# Side-chain replacements in an antibody Fv against a Peptidase A2 domain-containing protein

The target was a Peptidase A2 domain-containing protein from the Parcubacteria group.

Target sequence: MKYRYTSFFPPDRTLKFIKKSIVSIEVFGPKDSKNFDALVDSGADCSLFNIQVAEVLGIDLSKARPARFTGISGQIDGYRLEKIKIKVDGLNESIKIPVCFIESPTVSLLLGQEGFFDQYRIRFEKDHDTFEITPAKK

Starting Fv, with heavy (HC) and light (LC) chains each numbered sequentially: VH: EVQLVQSGAEVKKPGASVKVSCKASGYTFTSASIHWVRQAPGQGLEWIGYIGLFLLLATYRRKFQGRVTMTADTSTSTVYMELSSLRSEDTAVYYCARRIFNDHYLDYWGQGTLVTVSS VL: DVQVTQSPSSLSASVGDRVTITCRSSQSVSFFNGIYRLSWYLHKPGKAPQLLIYEASTRASGVPDRFSGSGSGTDFTLTISSLQPEDFATYYCQQQHLLRLTFGQGTKVEIK

Structure prediction before any mutation:
């Protein structure tokens, strides 16, 4: 499936817009699901979701493995679950990936190397304003 | 300096709605969440819910689910709490309060807004 | 749901007294890398609540050292070593579980 890069306009009108490889995904909780925009980020080791995603979907973090990340803005507490069900918009099948839920002022949803890049082949063609996501088996 | 300035007192009839504002200043608005807490006469503090200001997603205490809506206007650094289907037991002082991401407490509080529900 | 119970609900004391307030949670307070997500607040009528203690035992900036917090698991204590005239107020403990907050019912400290 091919997707266009999403353009973002900085508050400073003298700066050029920034393009990001963003795709809509459906994230599943035990009782509900919702669509979110997620950055496809080959530079991230694991998928990082804002912890509010777990709150609004009723995902139980009590069984999560605790972790603390050291970021640019200091230490960030995280909650790792191994099997979060997601469905990429435009693809037929859902997958399960490990996700670290974090509280962040800058991260909504990131799709990282572990799980996501293992199950999908991803082609970035920024010069054509597109990226492609296909099942890795086929 | 960090400030949370709330809208003024309100008097409402049962069945009406109220919308309380909370204007934040002195910090990066999207770096925190805003929690709402109320105190009814002769009662303790009661948590209502919060809104995260990056994703603009809200979470409510179950007791208020379906009657409360929290929104924000990032251009004015203002958070709103709307409570509908008002009852006399909703008479309270309503506070907004800030929680910085990764903190576990409310460090700055608004001055409070008295909402009176009377027939 | 998490329930938080304070004891006592009220007490009378004189200036200079040692005051102890307890907070009990129905579930173990979140413990994350050595940190309990439990806080204490002071509240006077007509004023906003004021943070006293966070992470069970850390004093907030500007809070006098007569205030101390301790405890673990489900049981926590606020201690005022020598009560001052400005300390007559209602005290609340607050637990955080994930991003949800629960307040105790409060402990009113009155002048004897």
């Amino acid at each position: 499936m091919k997707y266009r890069y999403t353009s973002f306009f900085p508050p400073d009108r003298t700066l050029k817009f920034i393009k990001k490889s963003i795709v809509s995904i459906e994230v599943f909780g035990p009782k509900d699901s919702k669509n979110f925009d997620a950055l496809v980020d080959s530079g991230a080791d694991c998928s990082l979701f804002n912890i509010q995603v777990a709150e609004v979907l009723g995902i139980d973090l009590s069984k999560a493995r605790p972790a603390r990340f050291t970021g640019i803005s200091g230490q960030i507490d995280g909650y790792r679950l191994e099997k979060i069900k997601i469905k990429v918009d435009g693809l037929n099948e859902s997958i399960k990936i490990p996700v670290c839920f974090i509280e962040s002022p800058t991260v909504s949803l990131l799709l990282g190397q572990e799980g996501f890049f293992d199950q999908y082949r991803i082609r970035f063609e920024k010069d054509h304003d597109t990226f492609e996501i296909t099942p890795a088996k086929k | 300096e960090v400030q949370l300035v709330q809208s003024g007192a309100e008097v409402k009839k049962p069945g009406a709605s109220v919308k309380v504002s909370c204007k934040a200043s002195g910090y990066t608005f999207t770096s925190a969440s805003i929690h709402w807490v109320r105190q009814a006469p002769g009662q303790g503090l009661e948590w209502i819910g919060y809104i995260g200001l990056f994703l603009l997603l809200a979470t409510y205490r179950r007791k208020f689910q379906g009657r409360v809506t929290m929104t924000a206007d990032t251009s004015t650094s203002t958070v709103y709490m709307e409570l509908s289907s008002l009852r006399s037991e909703d008479t309270a002082v309503y506070y907004c309060a800030r929680r910085i991401f990764n903190d576990h407490y409310l460090d700055y509080w608004g001055q409070g807004t008295l909402v009176t529900v009377s027939s | 749901d998490v329930q938080v119970t304070q004891s006592p609900s009220s007490l009378s004391a004189s200036v200079g007294d040692r005051v102890t307030i307890t907070c009990r949670s129905s579930q173990s307070v979140s413990f994350f890398n050595g940190i309990y997500r439990l806080s204490w607040y002071l509240h006077k009528p007509g004023k906003a609540p004021q943070l006293l203690i966070y992470e069970a035992s850390t004093r907030a900036s500007g809070v006098p050292d007569r205030f101390s917090g301790s405890g673990s698991g489900t049981d926590f204590t606020l201690t005022i070593s020598s009560l001052q005239p400005e300390d007559f107020a209602t005290y609340y403990c607050q637990q955080q579980h994930l991003l949800r907050l629960t307040f105790g019912q409060g402990t009113k400290v009155e002048i004897k």

All structures and binding outcomes here were computed, with no experimental measurement behind them.

## CDR-H3 and CDR-L3 near target E103 and Y79

The first variant combined HC R99->H with LC L98->I. The arginine had formed a salt bridge with target E103, and the leucine had rested against target L61 and Y79. Scored against the starting design, the variant was predicted to bind better and became the incumbent.

LC I98 kept the leucine's partners. HC H99 made no steady contact, but LC R37 took over the bridge to target E103, which may have cushioned the loss. Neither replacement could be credited alone.

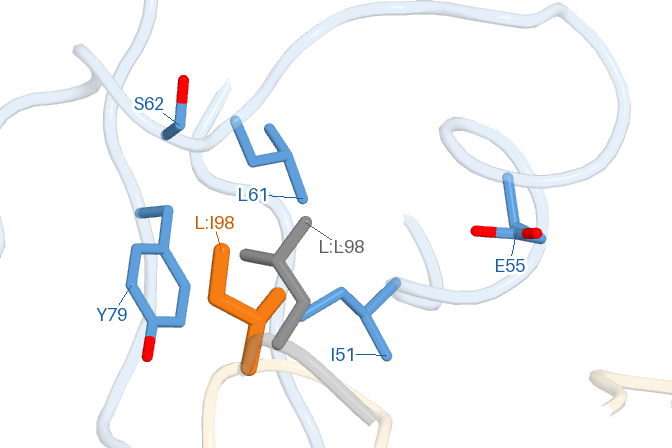
LC L98->I beside target I51, E55, L61, S62 and Y79, with the old side chain gray, the new one orange and target residues blue. Only one of the repeated predictions is pictured each time, with dashes for its possible hydrogen bonds; some don't hold up in repeat predictions, and the text doesn't count them.

Next came HC H99->R and HC D103->R, at positions then lacking steady target contacts. This variant showed improved predicted binding and was carried forward.

HC R99 reclaimed the salt bridge from LC R37, and HC N102 regained a backbone hydrogen bond to target E103. HC R103 found no steady partner, although exchanging an acid for a base may have suited a loop facing a glutamate.

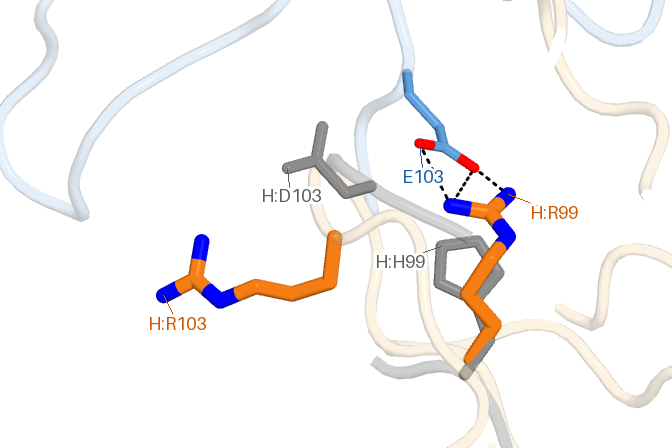
HC H99->R and HC D103->R with target E103, the old binder superimposed on the new pose.

## The heavy chain along target loop 103–108

HC F54->N was paired with HC N102->I. The phenylalanine had covered target P105 through S108, while the asparagine had hydrogen-bonded to the backbone of target D77 and E103. There was reason to expect neither stronger nor weaker binding, so the incumbent stayed.

HC N54 hydrogen-bonded to target N50 and the backbone of target S104 and V107, whereas HC I102 only grazed target I76. Polar contacts gained at one site may have offset those lost at the other.

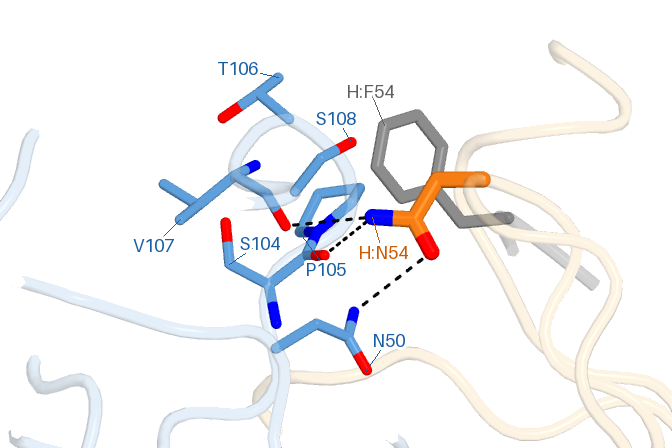
HC F54->N among target N50 and S104 through S108.

HC T30->P and HC F101->Y changed a threonine that brushed target P105 and a ring lying against target E103, S104 and P105. Compared with the incumbent, the variant's computed binding was better, and both replacements were kept.

Their own contacts were unchanged, but the backbones of HC F54, L55 and L56 gained hydrogen bonds to target Q52. Perhaps the rigid proline helped settle neighbouring CDR-H2, though the tyrosine's contribution could not be separated.

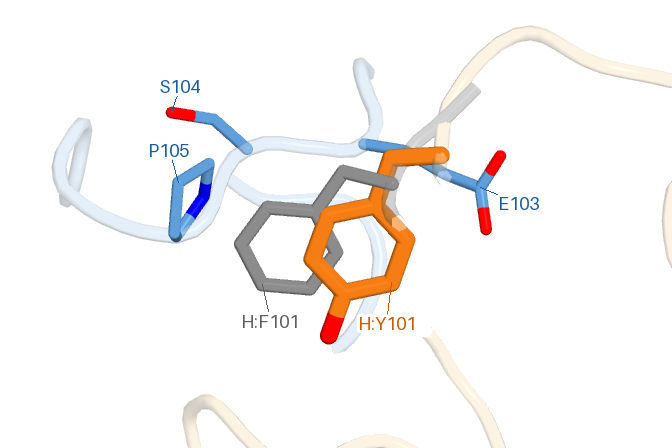
HC F101->Y against target E103, S104 and P105.

## Around target Q52, D77 and E103

HC L53->T and HC L55->G both fell in CDR-H2. The first leucine had skimmed target Q52; the second had leaned on it and bonded to it through the backbone. The variant showed reduced binding in the prediction and was set aside.

HC T53 remained peripheral, HC G55 had no steady contact, and HC L56 lost its hydrogen bond to target Q52. Glycine removed a packing surface and probably loosened the loop.

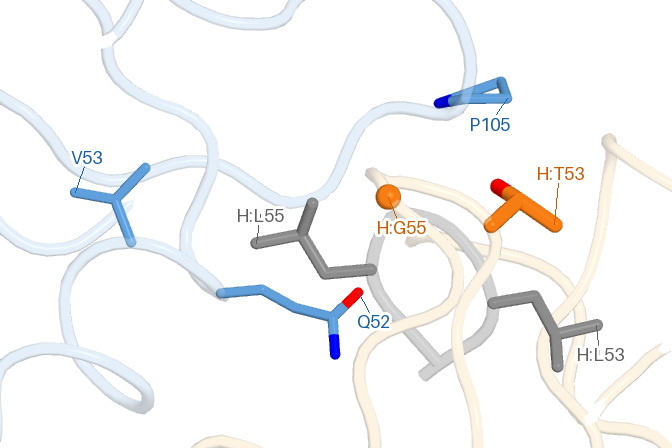
HC L55->G and HC L53->T near target Q52, V53 and P105.

HC R99->K and LC R37->S replaced the arginines that had, respectively, bridged to target E103 and hydrogen-bonded to target Y79. The pair was expected to weaken binding and was not kept.

Lysine preserved the salt bridge, but the short serine lost hold of target Y79. That made LC S37 the likelier culprit, although HC Y50 also lost its hydrogen bond to target E55.

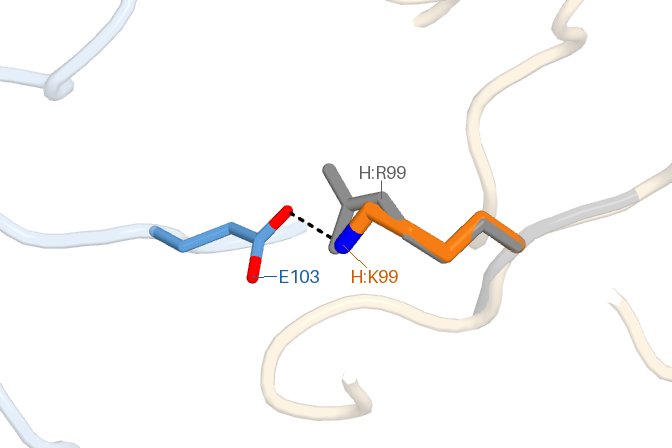
HC R99->K with target E103, the old binder overlaid on the new pose.

Another variant carried HC L53->N and HC N102->L. The leucine had only brushed target Q52, while the asparagine had contacted target I76 and hydrogen-bonded to target D77 and E103. Against the incumbent, its predicted binding was judged far worse.

HC L102 retained target I76 and the backbone bond to target E103 but lost the bond to target D77. HC N53 stayed marginal, while HC F54 and L56 lost their bonds to target Q52. Since isoleucine at HC 102 had been tolerated in another pairing, disturbance of CDR-H2 may have contributed.

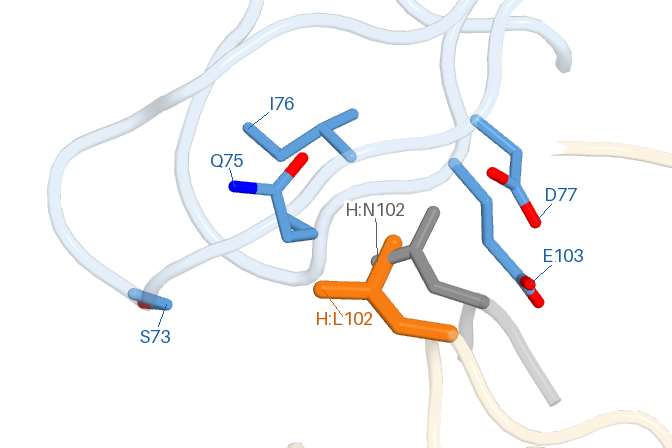
HC N102->L amid target S73, Q75, I76, D77 and E103.

## The target helix from I51 to V56 and its flanks

HC F54->I came with LC L99->I. The ring had spanned target N50 and P105 through S108, and the leucine had touched target I51 and E103. The variant showed essentially unchanged modelled binding, leaving the incumbent in place.

The smaller HC I54 reached only target P105 and S108, but HC L55 picked up target N50 and S108, possibly compensating. LC I99 kept target I51 and exchanged target E103 for E55.

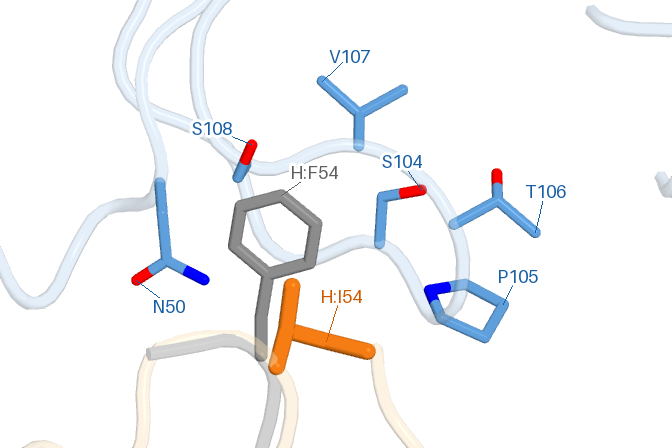
HC F54->I beside target N50 and S104 through S108, the old binder superimposed on the new pose.

HC L55->S and HC T59->R altered the leucine against target Q52 and a threonine just within reach of target E55. There was reason to expect much weaker binding, and neither was retained.

HC R59 lay against target E55 and hydrogen-bonded to its backbone. HC S55 still touched target Q52, but both it and HC L56 lacked their former backbone bonds there. As with glycine, a small residue at HC 55 seemed to support the loop poorly.

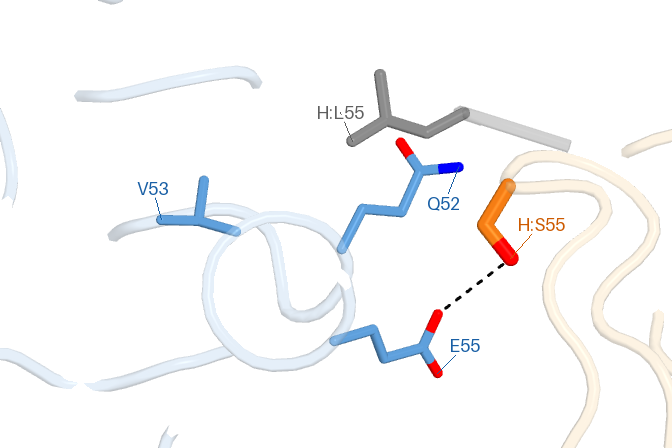
HC L55->S near target Q52, V53 and E55.

HC S31->I and LC L99->R replaced a serine grazing target P105 and the leucine against target I51 and E103. Scored against the incumbent, this variant was predicted to bind worse.

LC R99 added a salt bridge to target E103, while HC I31 made no steady contact. HC F54 and L55 lost their backbone bonds to target Q52, which may have outweighed the new charge pair.

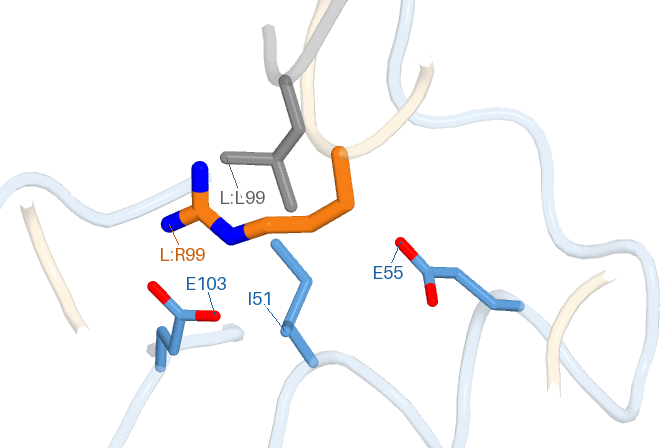
LC L99->R with target I51, E55 and E103.

## The target strand around D77

HC P30->I was combined with HC N102->V. The proline had lightly touched target P105, and the asparagine had engaged target I76, D77 and E103. The variant showed greatly reduced predicted binding and was dropped.

HC I30 still grazed target P105, but HC V102 kept only its backbone bond to target E103, and bonds from CDR-H2 to target Q52 were again lost. Removing the proline's rigidity, the asparagine's amide or both could have been responsible.

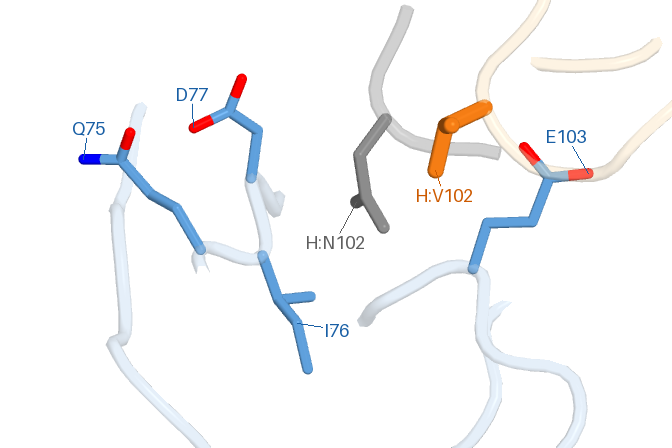
HC N102->V beside target Q75, I76, D77 and E103.

HC H104->Y and LC F31->W enlarged a histidine hydrogen-bonded to target D77 and a phenylalanine lying on target P66, D77 and Y79. Binding was expected to be neither stronger nor weaker, and the incumbent stood.

Both new rings preserved those contacts, suggesting room for larger aromatics. LC W31 also hydrogen-bonded to target D77, without evident benefit.

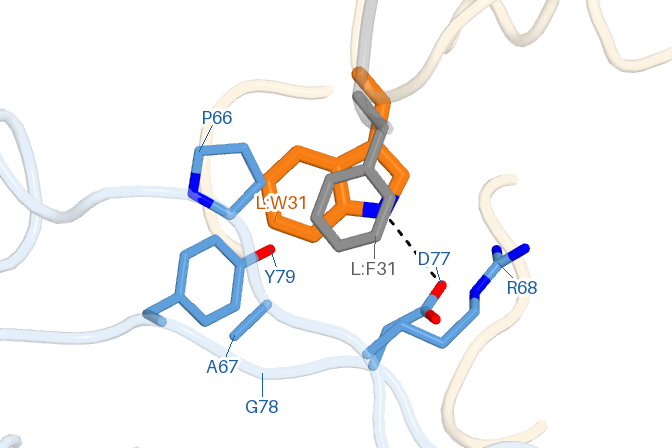
LC F31->W against target P66 through R68 and D77 through Y79.

## The interface rim and the contacts at target E103 and V56

HC T28->D and HC R99->N changed a threonine with no steady partner and the arginine bridging to target E103. Relative to the incumbent, computed binding was judged far worse.

Neither new residue held a target contact, and the pose shifted. The missing bridge alone was an incomplete explanation, because histidine had been tolerated at HC 99. LC R37 had stepped in then, however; here no such rescue appeared, and the added negative charge may have suited this acidic patch poorly.

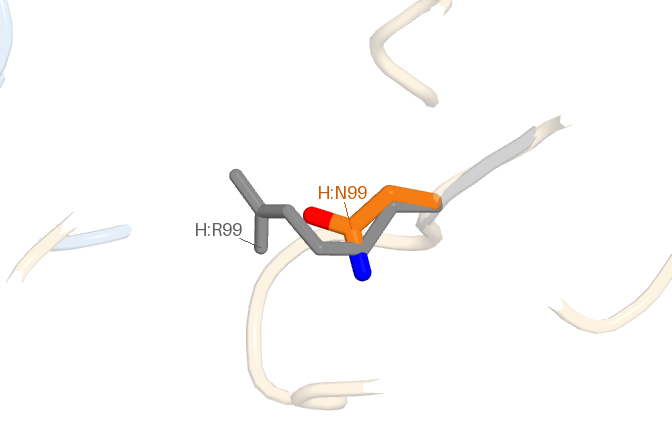
HC R99->N, with the old binder overlaid on the new pose and no target residue near enough to draw.

HC L57->I and LC S30->P replaced a leucine against target Q52 and V56 and a serine without steady contacts. The variant showed about the same predicted binding and was not adopted.

HC I57 preserved the packing and the backbone bond to target Q52, while LC P30 stayed unengaged. Either aliphatic isomer apparently fitted against the helix.

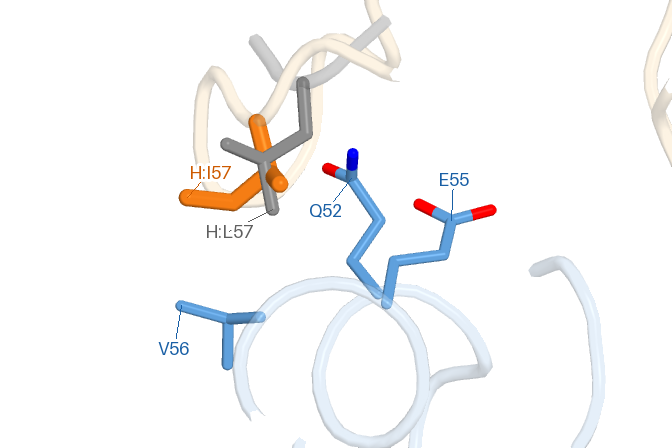
HC L57->I beside target Q52, E55 and V56.

## The whole interface

The best design overall was the fourth variant, differing from the start by HC T30->P, HC F101->Y, HC D103->R and LC L98->I. It was predicted to bind far better than the start, with a confidently modelled interface.

Its sequence: VH: EVQLVQSGAEVKKPGASVKVSCKASGYTFPSASIHWVRQAPGQGLEWIGYIGLFLLLATYRRKFQGRVTMTADTSTSTVYMELSSLRSEDTAVYYCARRIYNRHYLDYWGQGTLVTVSS VL: DVQVTQSPSSLSASVGDRVTITCRSSQSVSFFNGIYRLSWYLHKPGKAPQLLIYEASTRASGVPDRFSGSGSGTDFTLTISSLQPEDFATYYCQQQHILRLTFGQGTKVEIK

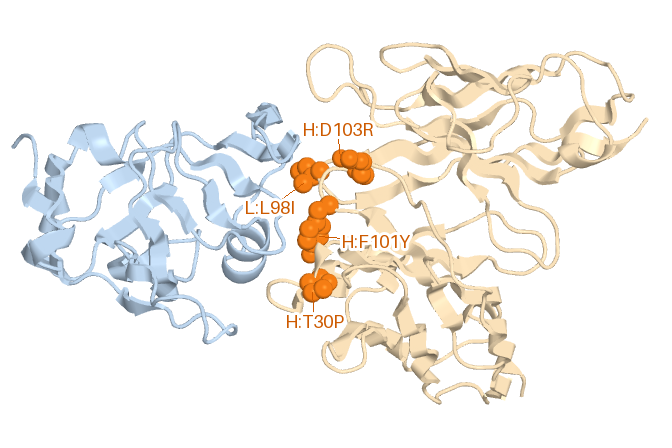
The final complex, with the target pale blue, the binder pale orange and side chains differing from the start as orange spheres.

The predictions favored a CDR-H2 whose backbone, from HC 54 to 57, hydrogen-bonded to target Q52, with leucine at HC 55 and an aliphatic residue at HC 57. Phenylalanine at HC 54 covered the adjoining target loop, though isoleucine and asparagine were tolerated in their pairings. Target E103 was best met by arginine at HC 99 and an aromatic ring at HC 101, and target D77 by hydrogen-bonding residues at HC 102 and 104. On the light chain, the preferred set was an aromatic at LC 31, arginine at LC 37, and aliphatic residues at LC 98 and 99.

The predictions disfavored variants that shrank HC L55 or LC R37, made HC L53 polar, or put asparagine at HC 99 or arginine at LC 99. Aliphatic residues at HC 102 were risky. Because replacements always came in pairs, these assignments remained inferences. Every variant predicted to bind worse lost some backbone bonding to target Q52, as did some neutral ones, so preserving that network looked more useful than adding an isolated contact elsewhere.